The chemical problem at this site on the DUF3139 domain-containing protein from Viridibacillus was how to cover a group of hydrophobic side chains while satisfying the polar groups among them. A loop presented a leucine, two prolines and backbone available for hydrogen bonding, and the neighboring strands mixed aromatic rings with charged residues. All structures and outcomes here were computed rather than measured, so every effect on binding is a prediction.

Target sequence: MIYKNRVMEYLVAEKGYNKEEIKEIKGVWGKNLPPFYTTVIFKDEPSIIYSYFAHNDIKQFEYRSLNNEVNLKSSDLKHYEPY

Starting nanobody (VHH): QVQLQESGGGLVQAGGSLKLSCTASGLISSIKIMGWFRQIARKKREFVASIHLIIGYINYLDSVKGRFIISRDDAKNTLYLQMNSLKPEDTAVYYCAASRNPTADISEGGFDYWGQGTQVTVSS

Computed backbone of the complex, before any changes:
């Protein structure tokens, strides 16, 4: 639950976003690997969801299309962070 | 696609140790998570351990925590499972598994590729 706040601070303080650029930021937990992570949707890119792991260092580790885009490339993404 | 091959199974006395290996080949850049499952007779495959290849997170089945150690040699594309303090209830076929989904479900359904399995038998 504090991991969502750590991701928001990372986005604002380290990546230079304003909070107003975030459409949604949401903690996820369950029977997944990893069992907890944070999802972010940006207002200028509402069809893309980004996943961040915040247990240690903050790391973006997934992106996916909410529209089931099959040809999604990292070069097409506005907020992609290379691994 | 991706091929997984296990080795290192065998017969061991209770309290003993074994180290399993799993070598991945093929389109291995697509793999996001690797792990181990086991199948005890007449049961579904159960999750044993995993390592997330992007974030480095390691997860264990509670009953093996502290006894089993998962590790990976990235240069050899090889996953290991060091099994210590083995008990008769650890007797199972052990499977190496891999997932392309970086948020895979912990169940067998979350994994795309499977090895043939290697038998581990722990005698009392």
């Amino acid at each position: 639950m504090i991991y969502k706040n750590r991701v928001m601070e990372y986005l604002v303080a380290e990546k230079g976003y304003n909070k107003e650029e975030i459409k949604e930021i949401k903690g996820v937990w369950g029977k997944n690997l990893p069992p907890f992570y944070t999802t972010v949707i940006f207002k200028d890119e509402p069809s893309i969801i980004y996943s961040y792991f915040a247990h240690n260092d903050i790391k973006q580790f997934e992106y996916r299309s909410l529209n089931n885009e099959v040809n999604l490339k990292s070069s097409d993404l506005k907020h992609y962070e290379p691994y | 696609q991706v091929q997984l091959q296990e080795s290192g199974g065998g017969l061991v006395q209770a309290g003993g140790s074994l180290k399993l290996s799993c070598t991945a080949s093929g389109l291995i850049s697509s793999i996001k998570i690797m792990g181990w499952f086991r199948q005890i007779a007449r049961k579904k495959r159960e999750f044993v351990a995993s390592i997330h290849l992007i974030i480095g997170y390691i997860n264990y089945l509670d009953s093996v925590k502290g006894r089993f150690i998962i590790s990976r040699d990235d240069a050899k594309n090889t996953l290991y499972l060091q099994m210590n303090s083995l008990k008769p209830e650890d007797t199972a076929v052990y499977y190496c598994a891999a997932s392309r989904n970086p948020t895979a479900d912990i169940s067998e359904g979350g994994f795309d590729y499977w090895g043939q399995g290697t038998q581990v038998t722990v005698s009392s």

Numbering is sequential along each chain and follows no antibody scheme. In the starting model, binder residues I33, F47, N59, I106 and F111 gathered around target L33, while binder A104 and I106 made backbone-to-backbone hydrogen bonds with target L33 and K31. In CDR2, I54, I55 and Y57 together covered target P34, P35, F53, K59, F61 and Y83. In CDR3, P102 and T103 reached target Y37, F61 and E62. Each trial was built on the best design so far, called the reference.

## Trial 1: P102H

With P102H in CDR3, binding was predicted to weaken. Histidine kept proline's contacts with target F61 and E62 and added a hydrogen bond to the F61 backbone. However, two other hydrogen bonds disappeared, from binder I54 to target K59 and from binder T103 to target N32. The new bond apparently did not repay those losses.

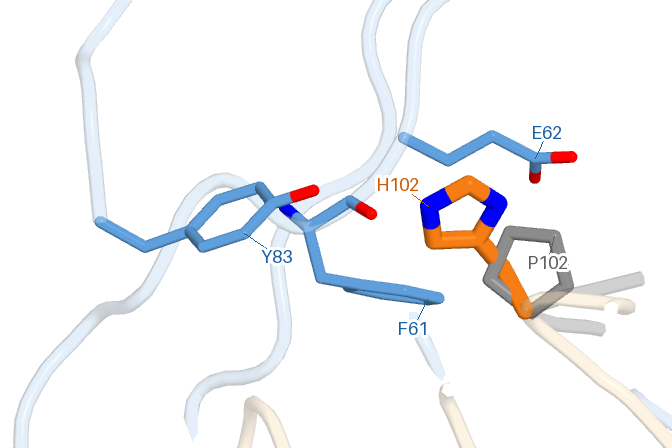
P102H is shown with the old side chain in gray, the new one in orange, and target F61, E62 and Y83 in blue. In every panel, a dashed line is a polar contact in that particular model; the text goes by what most predictions agree on, which may be fewer bonds.

## Trial 2: S50F

The S50F variant was judged worse than the reference in predicted binding. This CDR2 serine had only grazed target L33. Phenylalanine made full contact, but binder F47 and N59 lost theirs, suggesting that the ring displaced existing partners of the leucine.

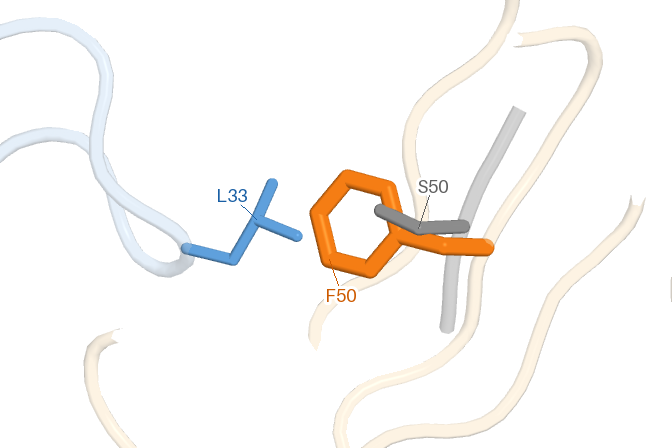
S50F is shown beside target L33.

## Trial 3: N59L/F111I

Following N59L/F111I, the modeled complex was less stable. In CDR2, leucine touched target L33 as asparagine had, but the new isoleucine in CDR3 made no lasting contact with the target. Binder F47 also left L33, and binder I106 lost its packing and hydrogen bond with target K31. The smaller side chain at 111 may have loosened the cluster, although the pair did not separate the two effects.

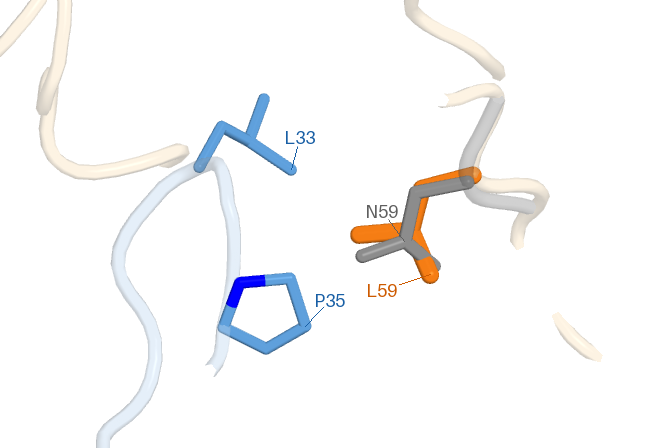
N59L is shown with target L33 and P35.

## Trial 4: T103W/A104I

For T103W/A104I, the computed verdict was severe impairment. In the reference, these CDR3 residues hydrogen-bonded to target N32 and L33, with the threonine also resting against target Y37 and F61. The variant could not be placed reliably. Crowding by two larger neighbors was plausible, but there were no dependable contacts to confirm it.

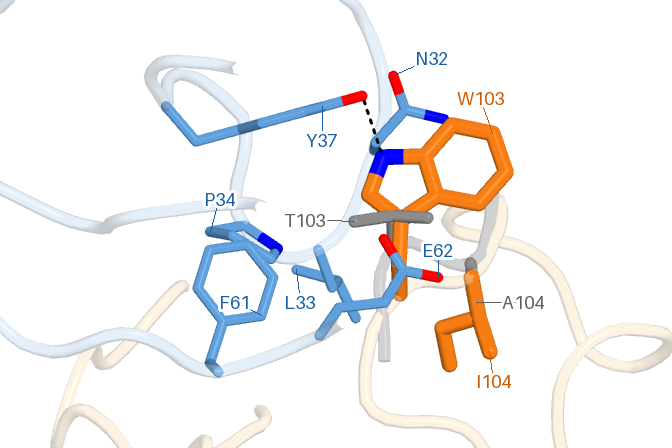
T103W/A104I is shown with target N32, L33, P34, Y37, F61 and E62.

## Trial 5: P102V/I106K

Introducing P102V/I106K was predicted to weaken binding. Valine preserved the contacts with target F61 and E62. Lysine still touched target L33 but lost the packing and backbone hydrogen bond with target K31, perhaps because two positive side chains were brought close. Binder T103 also lost its bond to target N32 and its contact with F61. Either substitution could have contributed.

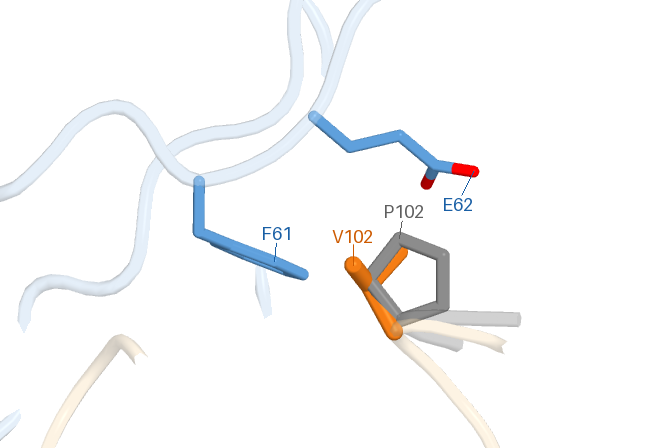
P102V is shown next to target F61 and E62.

## Trial 6: T103I

Compared with the reference, T103I was predicted to bind better. Isoleucine gave up the backbone hydrogen bond to target N32 but packed against that residue, kept target Y37 and F61, and reached E62. Binder P102 lost contact with F61. A larger nonpolar surface beside two aromatic rings seemed to be worth more than the lost bond. T103I was carried forward as the new reference.

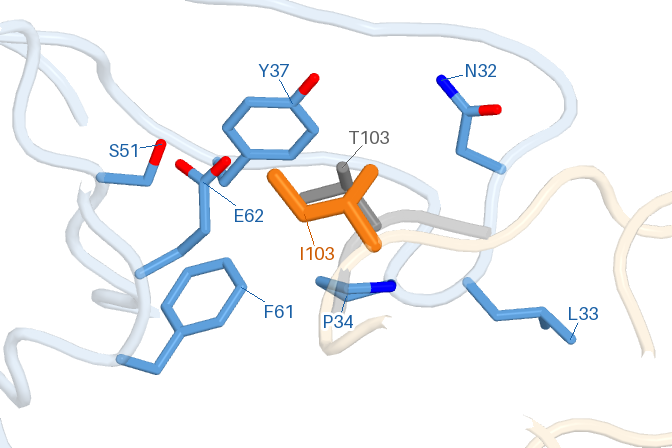
T103I is shown among target residues including N32, Y37, F61 and E62.

## Trial 7: I33L/A104M

After I33L/A104M, the complex was computed to be far less stable. The binder's new CDR1 leucine still touched the target's L33, and methionine kept the backbone hydrogen bond that alanine had made to that same target residue. The contacts did not explain this large drop.

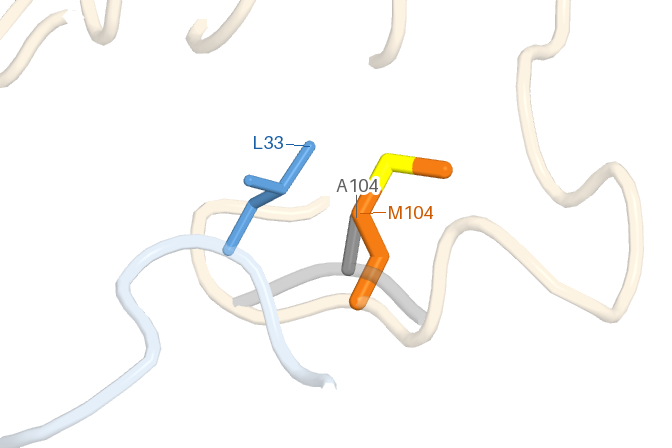
A104M is shown beside target L33.

## Trial 8: H52A/I103V

The prediction for H52A/I103V was a large loss of binding. The CDR2 histidine had only brushed target L33, P34 and F61, and alanine made no persistent contact. Valine retained target N32, Y37 and F61 but fell short of E62. Binder P102 regained F61, while binder Y57 lost a contact with target F36. Shrinking both side chains may have left the interface underfilled.

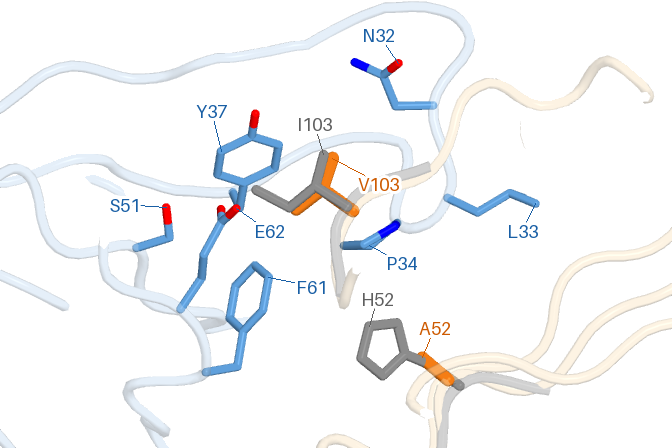
H52A/I103V is shown with target residues including L33, P34, Y37, F61 and E62.

## Trial 9: I103Y

With I103Y, binding was expected to weaken sharply. Tyrosine kept isoleucine's partners and added packing and a hydrogen bond with target S51. Despite some gains elsewhere, binder F47 lost target L33 and binder I106 lost its backbone bond to target K31. Accommodating the long ring probably shifted the binder's hold on the target loop.

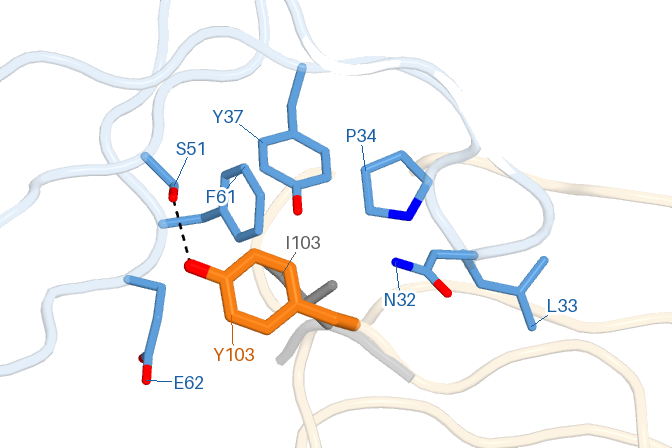
I103Y is shown with target residues including N32, Y37, S51, F61 and E62.

## Trial 10: I55N

The I55N variant was judged far worse than the reference in modeled binding. This CDR2 isoleucine had spanned target P34, F53 and F61. Asparagine kept only F53 from that group and formed hydrogen bonds with target H55 and N56, while binder Y57 lost target F36 and F53. Polar bonds, which must compete with water, appeared to be a poor exchange for hydrophobic coverage here.

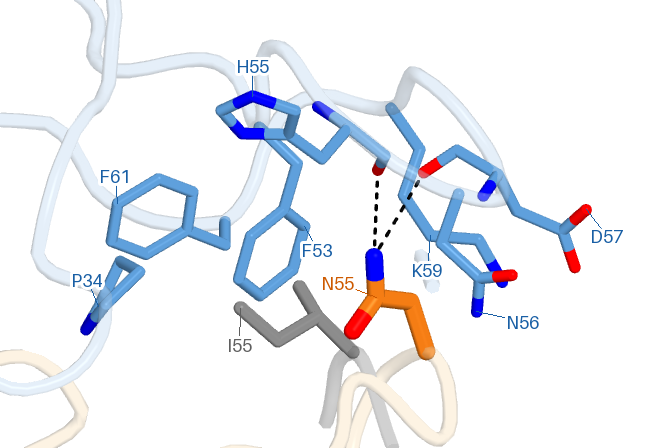
I55N is shown with target residues including P34, F53, H55, N56 and F61.

## Trial 11: N59L/A104S

Following N59L/A104S, the predicted complex was about as stable as before. Binder position 59 still touched target L33, and serine preserved alanine's backbone bond to it. New contacts from binder D105 and I106 to target K31 and N32 may have offset losses elsewhere, including the bond from binder I54 to target K59. The pair was not carried forward. Its tolerance hinted that F111I had been the costlier change in trial 3.

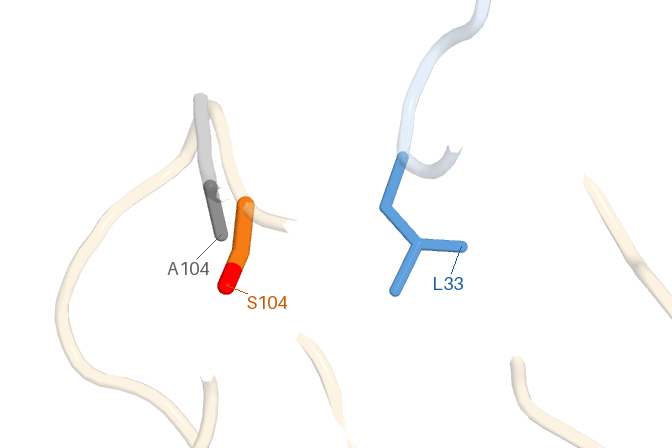
A104S is shown next to target L33.

## Trial 12: I54T/I103P

For I54T/I103P, the predicted verdict was major impairment. Binder I54 had lain against target K59, F61 and Y83, and binder I103 against N32, Y37, F61 and E62. No trustworthy bound arrangement emerged for the variant. Threonine offers less nonpolar surface and proline restricts the backbone, so either change could have been responsible.

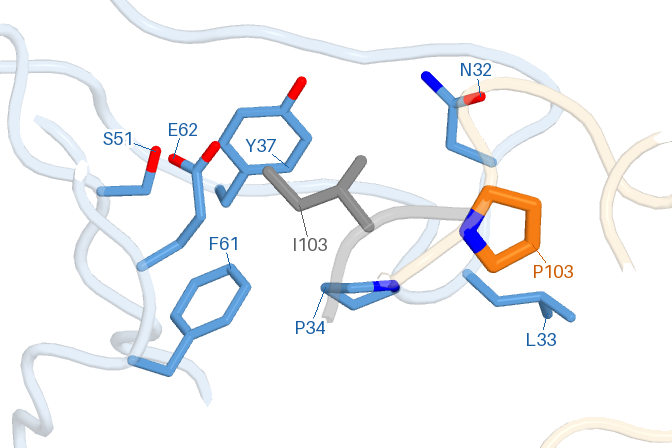
I103P is shown laid onto the earlier design's pose, near target N32, Y37, F61 and E62.

## Trial 13: S30R/I106L

Introducing S30R/I106L weakened computed binding. Neither serine nor arginine at this CDR1 position engaged the target consistently. At binder position 106, leucine kept target L33 but lost the packing and backbone bond with target K31. That loss offered the most visible explanation, though an effect of the arginine could not be excluded.

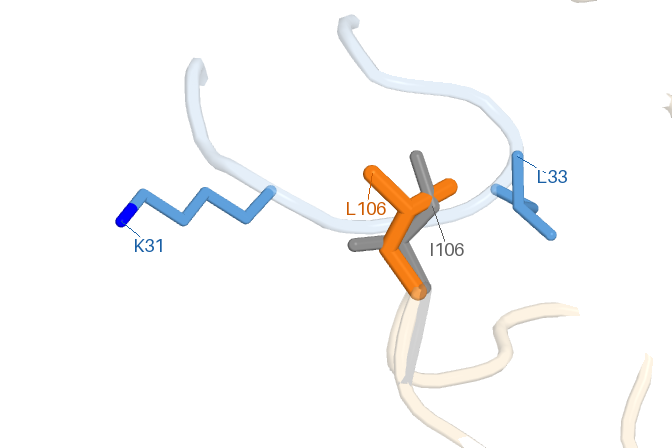
I106L is shown with target K31 and L33.

## Trial 14: I103L/D105N

Against the reference, I103L/D105N was judged better in predicted binding. Leucine met target N32, Y37, F61 and E62, just as isoleucine had. Binder position 105 stayed peripheral, with faint contacts to target K31 and N32 and now also L33. A better fit from leucine's branching or the removal of a charge might have helped, but the contacts did not distinguish them. Both substitutions entered the reference.

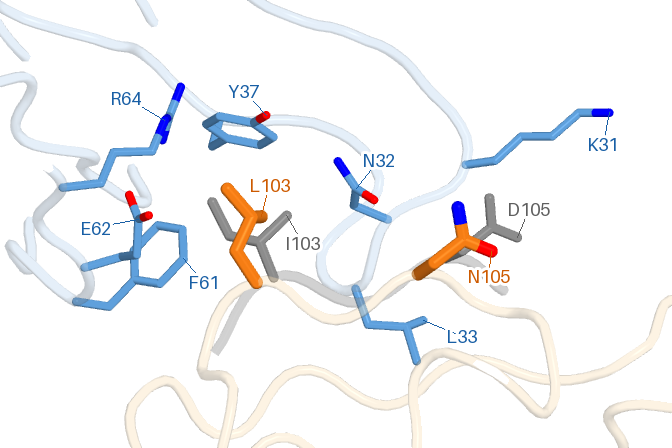
I103L/D105N is shown with target K31, N32, L33, Y37, F61, E62 and R64.

## Trial 15: I55P

After I55P, the modeled complex was much less stable. Isoleucine had covered target P34, F53, K59 and F61, whereas the proline variant's position on the target was uncertain. Proline has less reach and no backbone NH, so it may have both reduced packing and distorted CDR2.

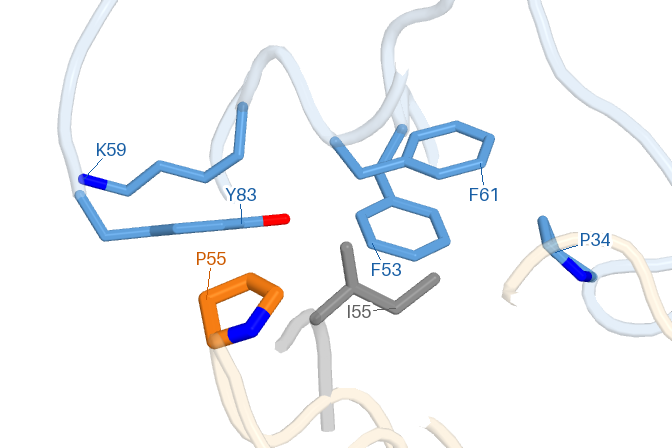
I55P is shown with target P34, F53, K59, F61 and Y83.

## Trial 16: I55L

For I55L, the computed verdict was essentially no change. Leucine reproduced isoleucine's contacts with target P34, F53, K59 and F61, suggesting that size and hydrophobicity mattered more here than branching. The reference kept I55.

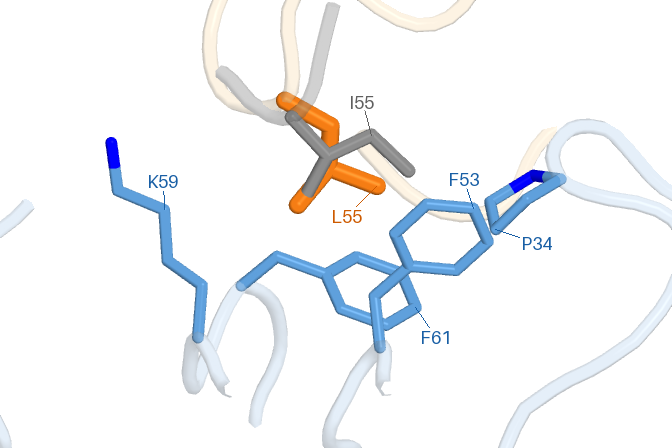
I55L is shown beside target P34, F53, K59 and F61.

## Trial 17: P102K/I106L

With P102K/I106L, binding was predicted to weaken greatly. Lysine exchanged proline's contact with target E62 for packing against F61 and a hydrogen bond to Y83. Meanwhile, binder L103 lost target F61 and E62, and binder I54 stopped packing against target K59. Leucine at 106 retained the K31 and L33 interactions this time, so the K31 loss in trial 13 was not inevitable. Disruption by the lysine seemed the likelier cause, although it was not tested alone.

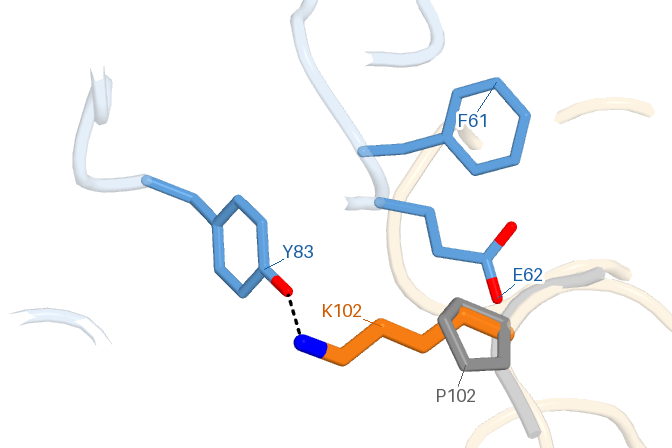
P102K is shown with target F61, E62 and Y83.

## The resulting design

The best design came from trial 14 and differed from the start by T103L/D105N. It was predicted to bind far better than the starting nanobody, with moderate confidence in the modeled interface.

Final sequence: QVQLQESGGGLVQAGGSLKLSCTASGLISSIKIMGWFRQIARKKREFVASIHLIIGYINYLDSVKGRFIISRDDAKNTLYLQMNSLKPEDTAVYYCAASRNPLANISEGGFDYWGQGTQVTVSS

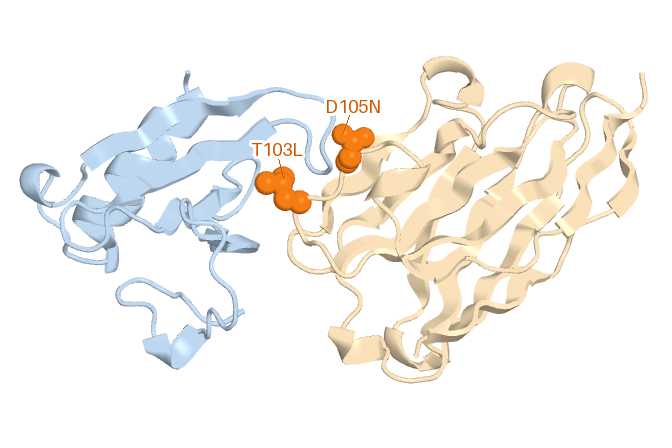
The final complex is shown with the target in pale blue, the binder in pale orange, and the T103L/D105N side chains as orange spheres.

The predictions favored medium-sized aliphatic side chains against this target's aromatic residues. At binder position 103, facing target Y37 and F61, that meant isoleucine, or leucine together with N105. At position 55, facing target P34, F53 and F61, isoleucine and leucine served about equally, with binder I54 and Y57 covering the adjacent surface.

Around target L33, the favored designs kept binder I33, F47, N59, I106 and F111, along with the backbone bonds from binder 104 and 106 to the target loop. Small residues appeared to suit positions 50 and 104, although the evidence at 104 came only from paired substitutions. Every variant that replaced binder P102 fared worse.

The models argued against large aromatics at binder 50 or 103, proline at 55 or 103, and asparagine at 55. They also gave no reward for new hydrogen bonds that came at the expense of hydrophobic coverage or of existing backbone bonds to the target.